Q: What is the target?

A: It is a DUF4304 domain-containing protein from a Myxococcales bacterium, possibly just one domain of it.

Q: Here is the target sequence: MPAPQAQDHHPDQILDFLAKRGFDGLRARKRGTAVIVESGPHSEPLNHFRVRRDTVHLWRLDFADHRGRWESTLFRGQLDALLEIVVSQFPWTISNPERI

And the starting 94-residue minibinder: NNLSNKEFNALIRLVIKGAKSVKILRMAIKMVMKRLANPNLSPKRRKRLERYRYRLNRPLIRALQIEMGLLSPDAEEEEEEEEEEEEEEDEDED

Backbone model:
Amino acid sequence: MPAPQAQDHHPDQILDFLAKRGFDGLRARKRGTAVIVESGPHSEPLNHFRVRRDTVHLWRLDFADHRGRWESTLFRGQLDALLEIVVSQFPWTISNPERI
Amino acid sequence: NNLSNKEFNALIRLVIKGAKSVKILRMAIKMVMKRLANPNLSPKRRKRLERYRYRLNRPLIRALQIEMGLLSPDAEEEEEEEEEEEEEEDEDED
């Protein structure tokens, strides 16, 4: 079965989850099956992570690397579970160092 | 801490290349993020620290996946192909 597309409501759902946990200054955008979380000026965006659909209810998690490519992980689960992994285990990937 | 920029860079490079502990990798990331919080960093120094911030992700992801039972400690690691170029540096000192 092909992976389903990311839906129009997913970017805001992800940003709301992150904002409730103290991570703001982020943008999210759809791209195919994925939602990419980024920051910085639109002319020079900085990618942080993406989540991509695997099935209707399951997602996968990738982190940006230093070359602008994606480092895949073995994390797979419901969207909120993956977002919890990001905020609890990898919070520096979405933290603004100027705000600490 | 009281490490010079040169000593700090060497430490972080060693952690990137060889550390396997989640605790050690998180400590290294915290050290990098603390230095990134300095508003007076030169642009060159900031860019180098941001590169370290990202480069520490790969070993940490691997270490955490092993800790969580998702990956075997014996699994083959992918090497970054740019190690040879990394050692030619003009280091800025504050």

Where do they meet?

A: The binder's second and third helices and the following loop cover a site that includes the target's aromatic Phe63, Phe75, Phe90 and Trp92, nonpolar Leu74 and Pro97, and polar Glu71 and Gln89. All structures and outcomes here are computed, not measured. Each variant alters the parent, the best binder so far.

Q: Does Arg26Gln + Ile29Thr make the binder bind better?

A: Yes, predicted binding goes up, making this the parent. In helix 2, Gln26 keeps arginine's hydrogen bond to target Gln89, adds one to its backbone and packs on target Trp92. Thr29 touches Trp92 as isoleucine did. The added contacts may help, but neither substitution is isolated.

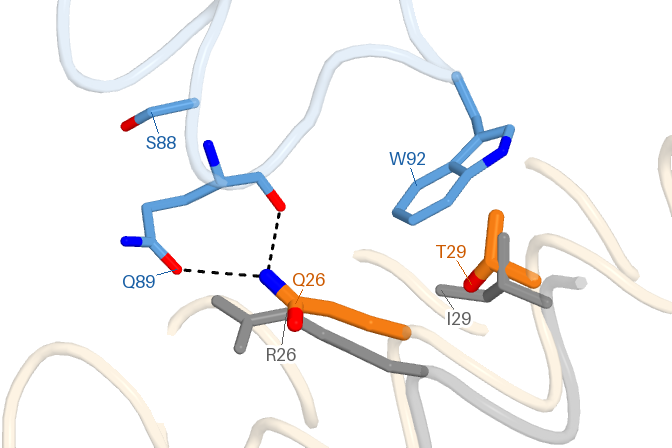
Arg26Gln + Ile29Thr near target Gln89 and Trp92, with old side chains gray, new ones orange and target residues blue. Only one of the repeated predictions is pictured each time, with dashes for its possible hydrogen bonds; only those that persist from model to model count as bonds in the text.

Q: Suppose someone swaps in Leu60Val. Is that an upgrade?

A: Yes, a predicted upgrade, and it carries forward. In the parent's helix 3, Leu60 rests on target Phe90; valine meets both Phe90 and Trp92. The compact side chain may fit these rings better, although binder Arg51 and Tyr54 lose some contacts.

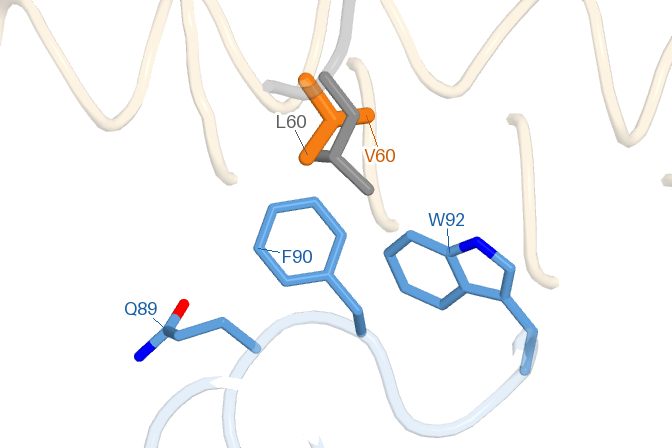
Leu60Val beside target Phe90 and Trp92.

Q: Is Thr29Leu + Leu70Trp an upgrade over the parent?

A: No, it's a large predicted downgrade. Leu29 still touches target Trp92, and in the loop Trp70 adds target Arg76 to its Leu74 and Phe75 contacts. However, binder Gln26 loses a hydrogen bond to Gln89, and binder Leu64 leaves Phe75. Either bulkier residue might disturb the fit.

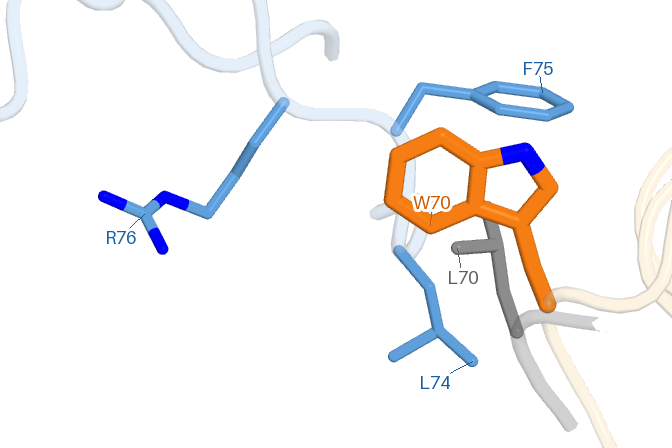
Leu70Trp beside target Leu74, Phe75 and Arg76.

Q: I'm tempted to drop Met68Leu. Would I miss a better binder?

A: No, drop it; predicted binding declines. Met68, in helix 3, lies against target Phe75, which leucine only grazes. Methionine's longer, flexible chain probably supplies the reach.

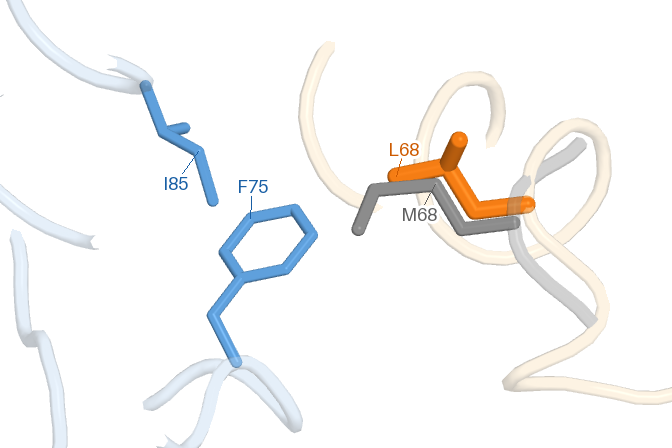
Met68Leu near target Phe75 and Ile85.

Q: Does Ala37Met improve binding?

A: No, predicted binding stays about the same, so alanine remains. From helix 2 it brushes target Pro97 and Glu98, whereas methionine reaches Ile100. That contact with the target's last residue apparently adds little.

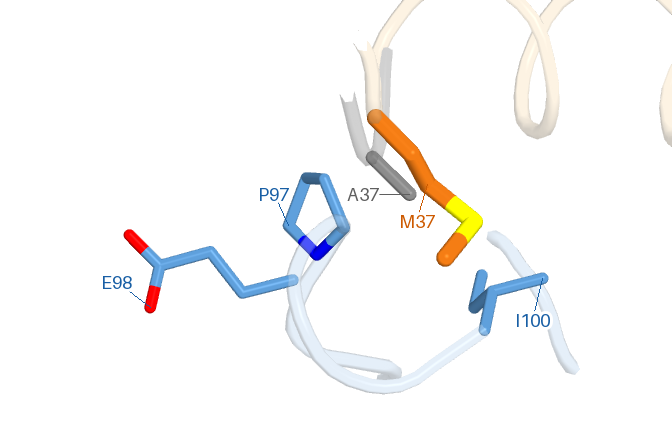
Ala37Met near target Pro97, Glu98 and Ile100.

Q: Suppose Leu64Asn goes in. Would that help?

A: No, the prediction is a steep downgrade. Leu64, in helix 3, nestles against target Phe75, Gln89 and Phe90. With asparagine, the binder cannot be placed reliably. A polar amide likely suits this oily patch poorly.

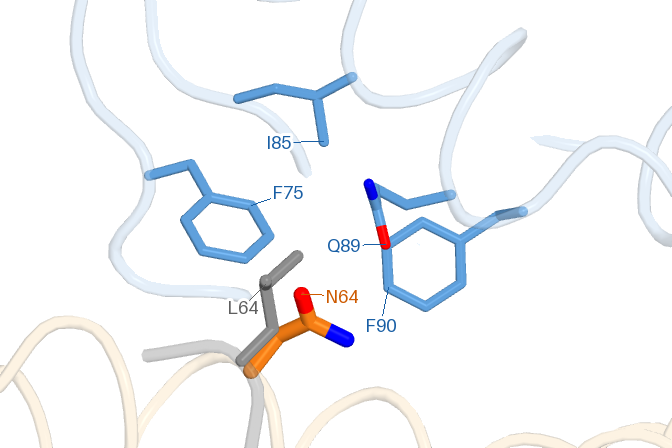
Leu64Asn amid target Phe75, Ile85, Gln89 and Phe90.

Q: Does Ala37Lys + Met68Val beat the parent?

A: No, it's a predicted downgrade. Lys37 goes beyond alanine's light touch, contacting target Pro97, Glu98 and Ile100 and hydrogen bonding to Ile100's backbone. Val68 nearly loses target Phe75. That echoes Met68Leu and suggests position 68 is responsible, though lysine is never tried alone.

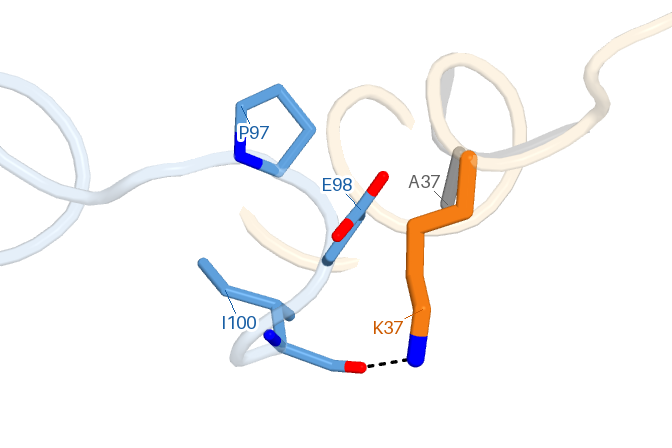
Ala37Lys near target Pro97, Glu98 and Ile100.

Q: Would skipping Gln26Arg + Glu50Tyr mean missing a better binder?

A: No, skip it; predicted binding falls sharply. Arg26 keeps one hydrogen bond to target Gln89 but loses the backbone bond and the Trp92 contact. In helix 3, Tyr50 meets target Leu46, where glutamate had no steady partner. New polar contacts also appear elsewhere. Losing glutamine is a plausible cause, but tyrosine may share the blame.

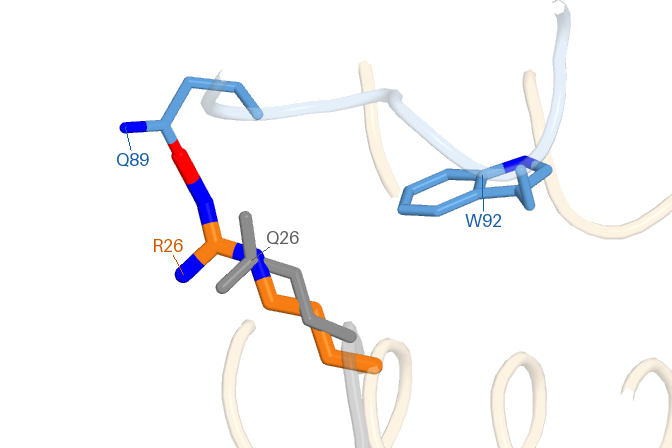
Gln26Arg beside target Gln89 and Trp92.

Q: Does Ile61Ala strengthen binding?

A: No, it is predicted to bind worse. Ile61, in helix 3, spans target Phe63, Thr73 and Phe90; alanine retains only Phe90, and binder Leu70 slips off target Leu74. A lone methyl group probably leaves the space underfilled.

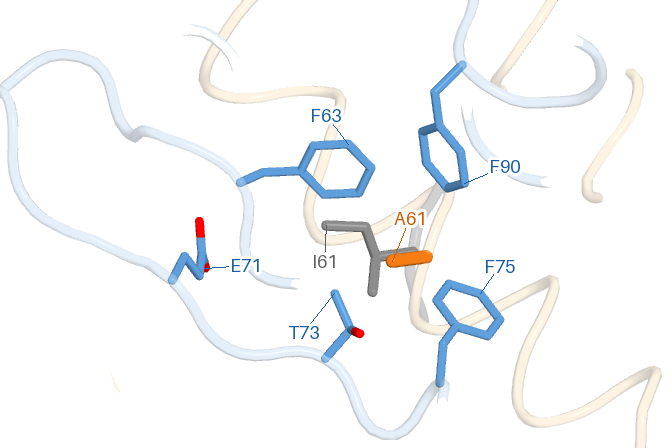
Ile61Ala near target Phe63, Thr73 and Phe90.

Q: Suppose we use Arg58Lys + Leu71Gln. Is that an upgrade?

A: No, more of a wash in the predictions, and the parent stays. In helix 3, Lys58 still lies against target Glu71 but lacks arginine's salt bridge. The binder's loop residue Gln71 touches target Leu74 as leucine did. The salt bridge seems dispensable in this pairing.

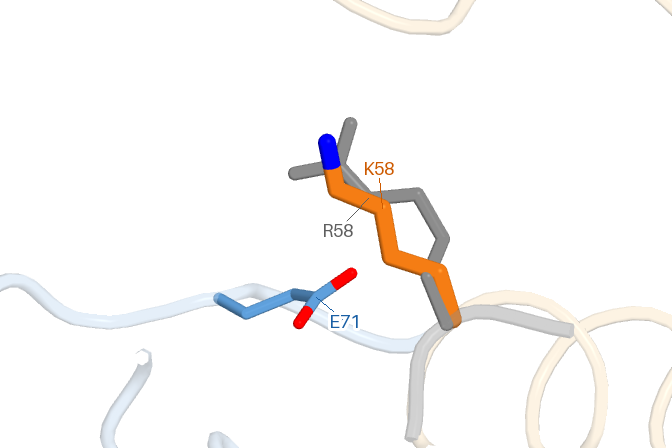
Arg58Lys beside target Glu71.

Q: Is Gln26Thr an upgrade over the parent?

A: No, it's a major predicted downgrade. Threonine loses both hydrogen bonds to target Gln89 and scarcely meets Trp92. It is probably too short, and contacts gained by binder Arg53 and Tyr54 do not compensate.

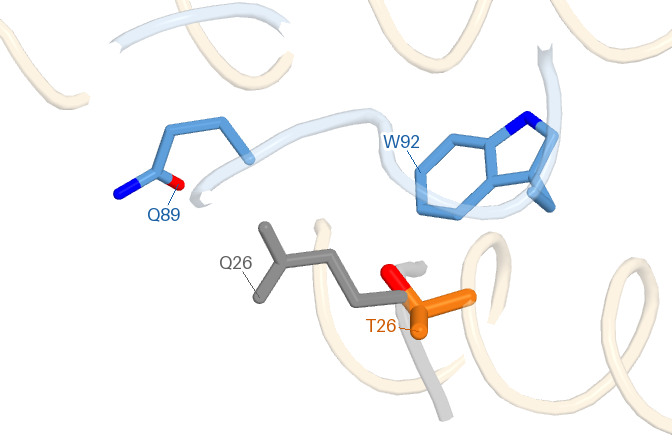
Gln26Thr near target Gln89 and Trp92.

Q: I'm inclined to drop Gln26Asn. Would I miss an improvement?

A: No, predicted binding declines. Asparagine preserves the contact with target Trp92 but neither bond to Gln89, despite gains elsewhere. It offers the same amide one carbon closer to the backbone, so reach seems to matter.

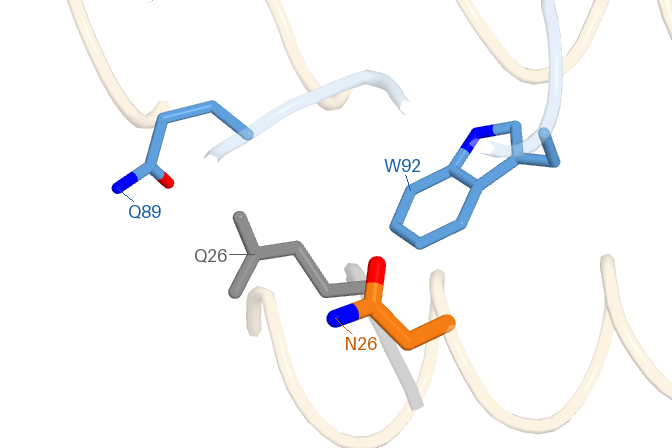
Gln26Asn near target Gln89 and Trp92.

Q: Does Arg58Ile make it bind better?

A: No, modelled binding is worse. Isoleucine forfeits the salt bridge and almost all contact with target Glu71. Since the lysine variant holds level, a long, positively charged side chain may matter more than the bridge itself.

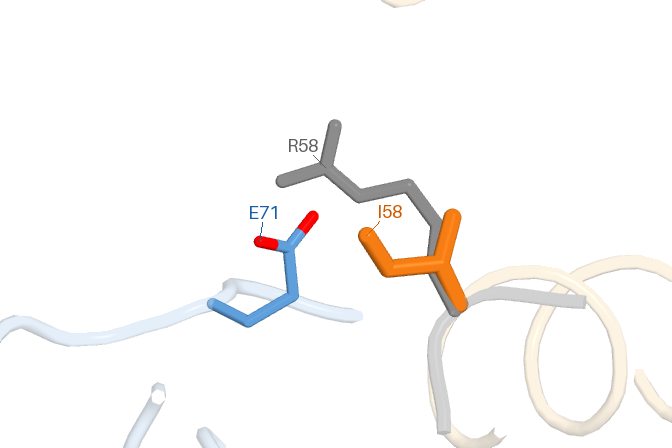
Arg58Ile near target Glu71.

Q: Suppose someone swaps in Leu64Ile. Is that a step up?

A: No, a large predicted step down. Isoleucine keeps target Phe75 and Phe90 but loses Gln89. That hardly explains so big a drop; branching nearer the backbone may fit poorly. Being hydrophobic appears insufficient here.

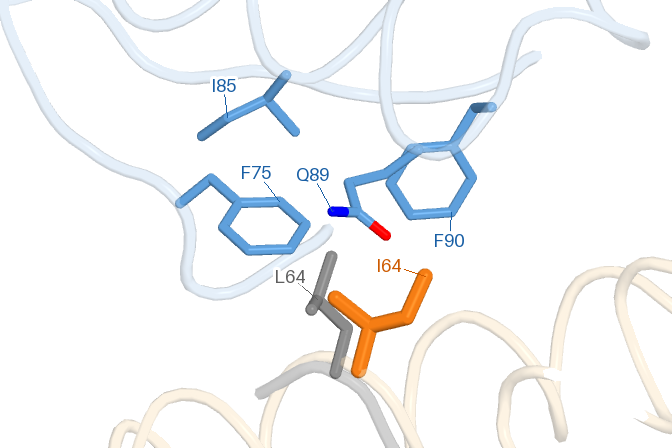
Leu64Ile amid target Phe75, Ile85, Gln89 and Phe90.

Q: Is Gln26Leu better than the parent?

A: No, it's a predicted downgrade. Leucine covers target Trp92, but its side chain cannot hydrogen bond to Gln89. Binder Leu64 also leaves target Phe75, while other contacts form. As with asparagine, keeping Trp92 may soften the loss compared with threonine.

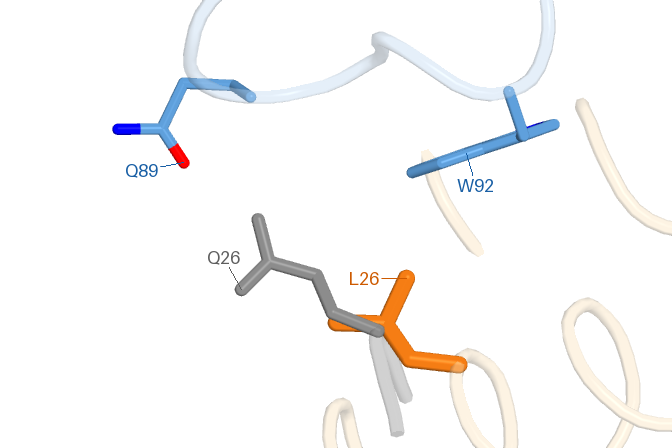
Gln26Leu near target Gln89 and Trp92.

Q: I'm tempted to drop Arg53Lys. Would I miss a better binder?

A: Yes, keep it; it is predicted to bind better and becomes the parent. In helix 3, Arg53 hydrogen bonds to the backbone of target Trp92, whereas lysine only skims that residue. The contacts do not explain the gain.

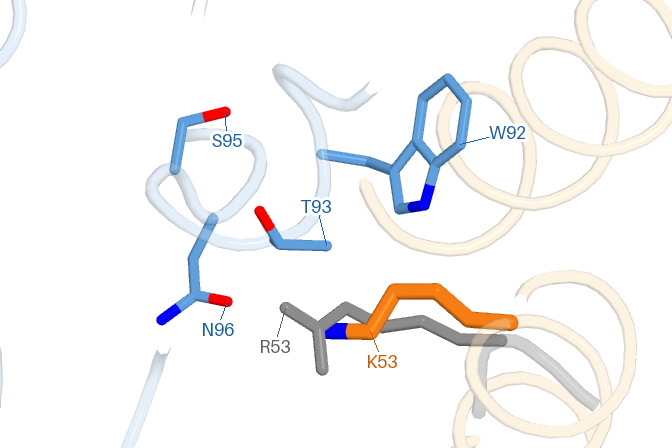
Arg53Lys near target Trp92, Thr93, Ser95 and Asn96.

Q: Does Gln65Leu + Leu70Ser improve binding?

A: No, predicted binding is far worse, with no trustworthy arrangement of the complex. In the parent, Gln65 in helix 3 and Leu70 both cover target Leu74 and Phe75, and Gln65 hydrogen bonds to Leu74's backbone. Leucine cannot make that bond and serine offers little nonpolar surface, so either could be responsible.

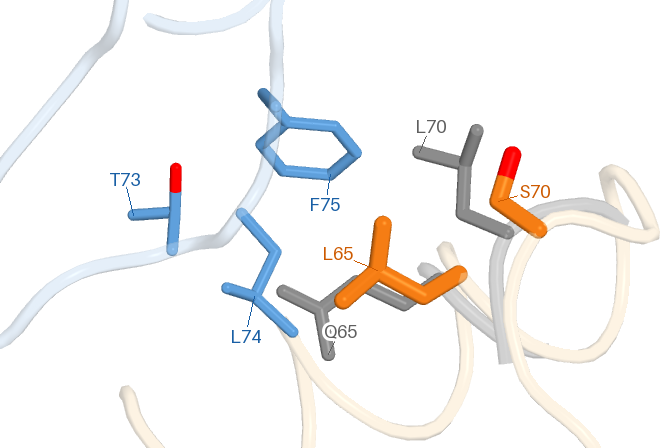
Gln65Leu + Leu70Ser near target Thr73, Leu74 and Phe75.

Q: Suppose Leu36Phe goes in. Is that an upgrade?

A: No, a predicted downgrade. Both side chains rest on target Pro97 from helix 2, but with phenylalanine, binder Ala37 loses its own Pro97 contact. The larger ring may push its neighbor away.

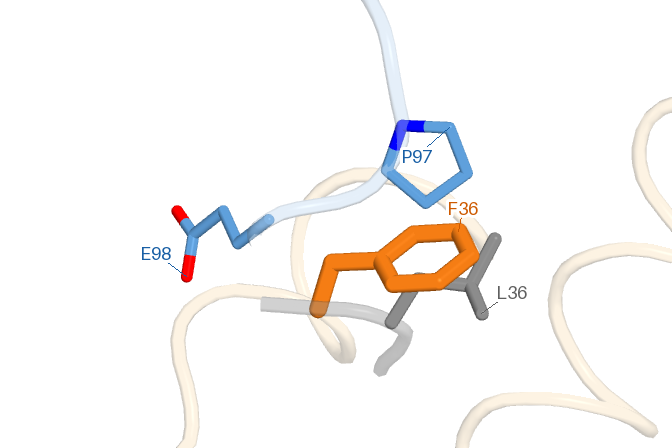
Leu36Phe near target Pro97 and Glu98.

Q: Which design comes out best?

A: The one carrying Arg26Gln + Ile29Thr + Arg53Lys + Leu60Val. It is predicted to bind far better than the start, with a confidently modelled interface.

Its sequence is: NNLSNKEFNALIRLVIKGAKSVKILQMATKMVMKRLANPNLSPKRRKRLERYKYRLNRPVIRALQIEMGLLSPDAEEEEEEEEEEEEEEDEDED

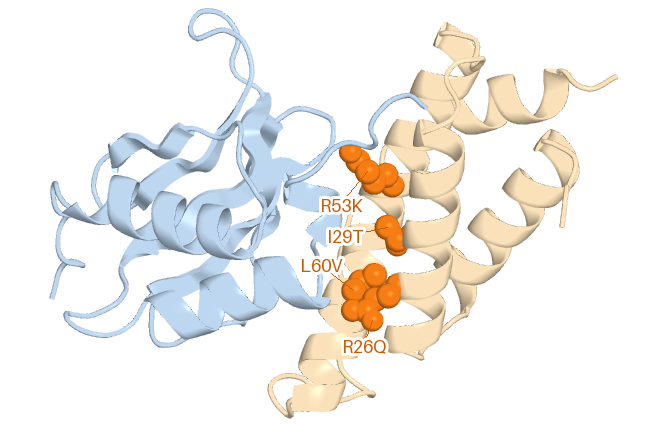
The final complex, with the target pale blue, the binder pale orange and side chains that differ from the start as orange spheres.

Q: What does this target want from a binder?

A: The predictions favor closely fitted nonpolar side chains on the target's aromatic patch: binder Val60 against Phe90 and Trp92, Ile61 against Phe63, Thr73 and Phe90, Leu64 against Phe75 and Phe90, and Met68 reaching Phe75. At position 26 they favor glutamine, which bonds to target Gln89 while resting on Trp92. They also prefer lysine to arginine at 53, and a long, positive residue at 58 facing target Glu71.

The best model retains binder Gln65 and Leu70 over target Leu74 and Phe75, Thr29, Met33 and Asn57 at target Trp92, and Leu36 on target Pro97, though most of these are not varied alone. The predictions argue against shortening 26, 61 or 68, putting asparagine or isoleucine at 64, using isoleucine at 58 or phenylalanine at 36, and assuming that extra contacts at the edge mean tighter binding.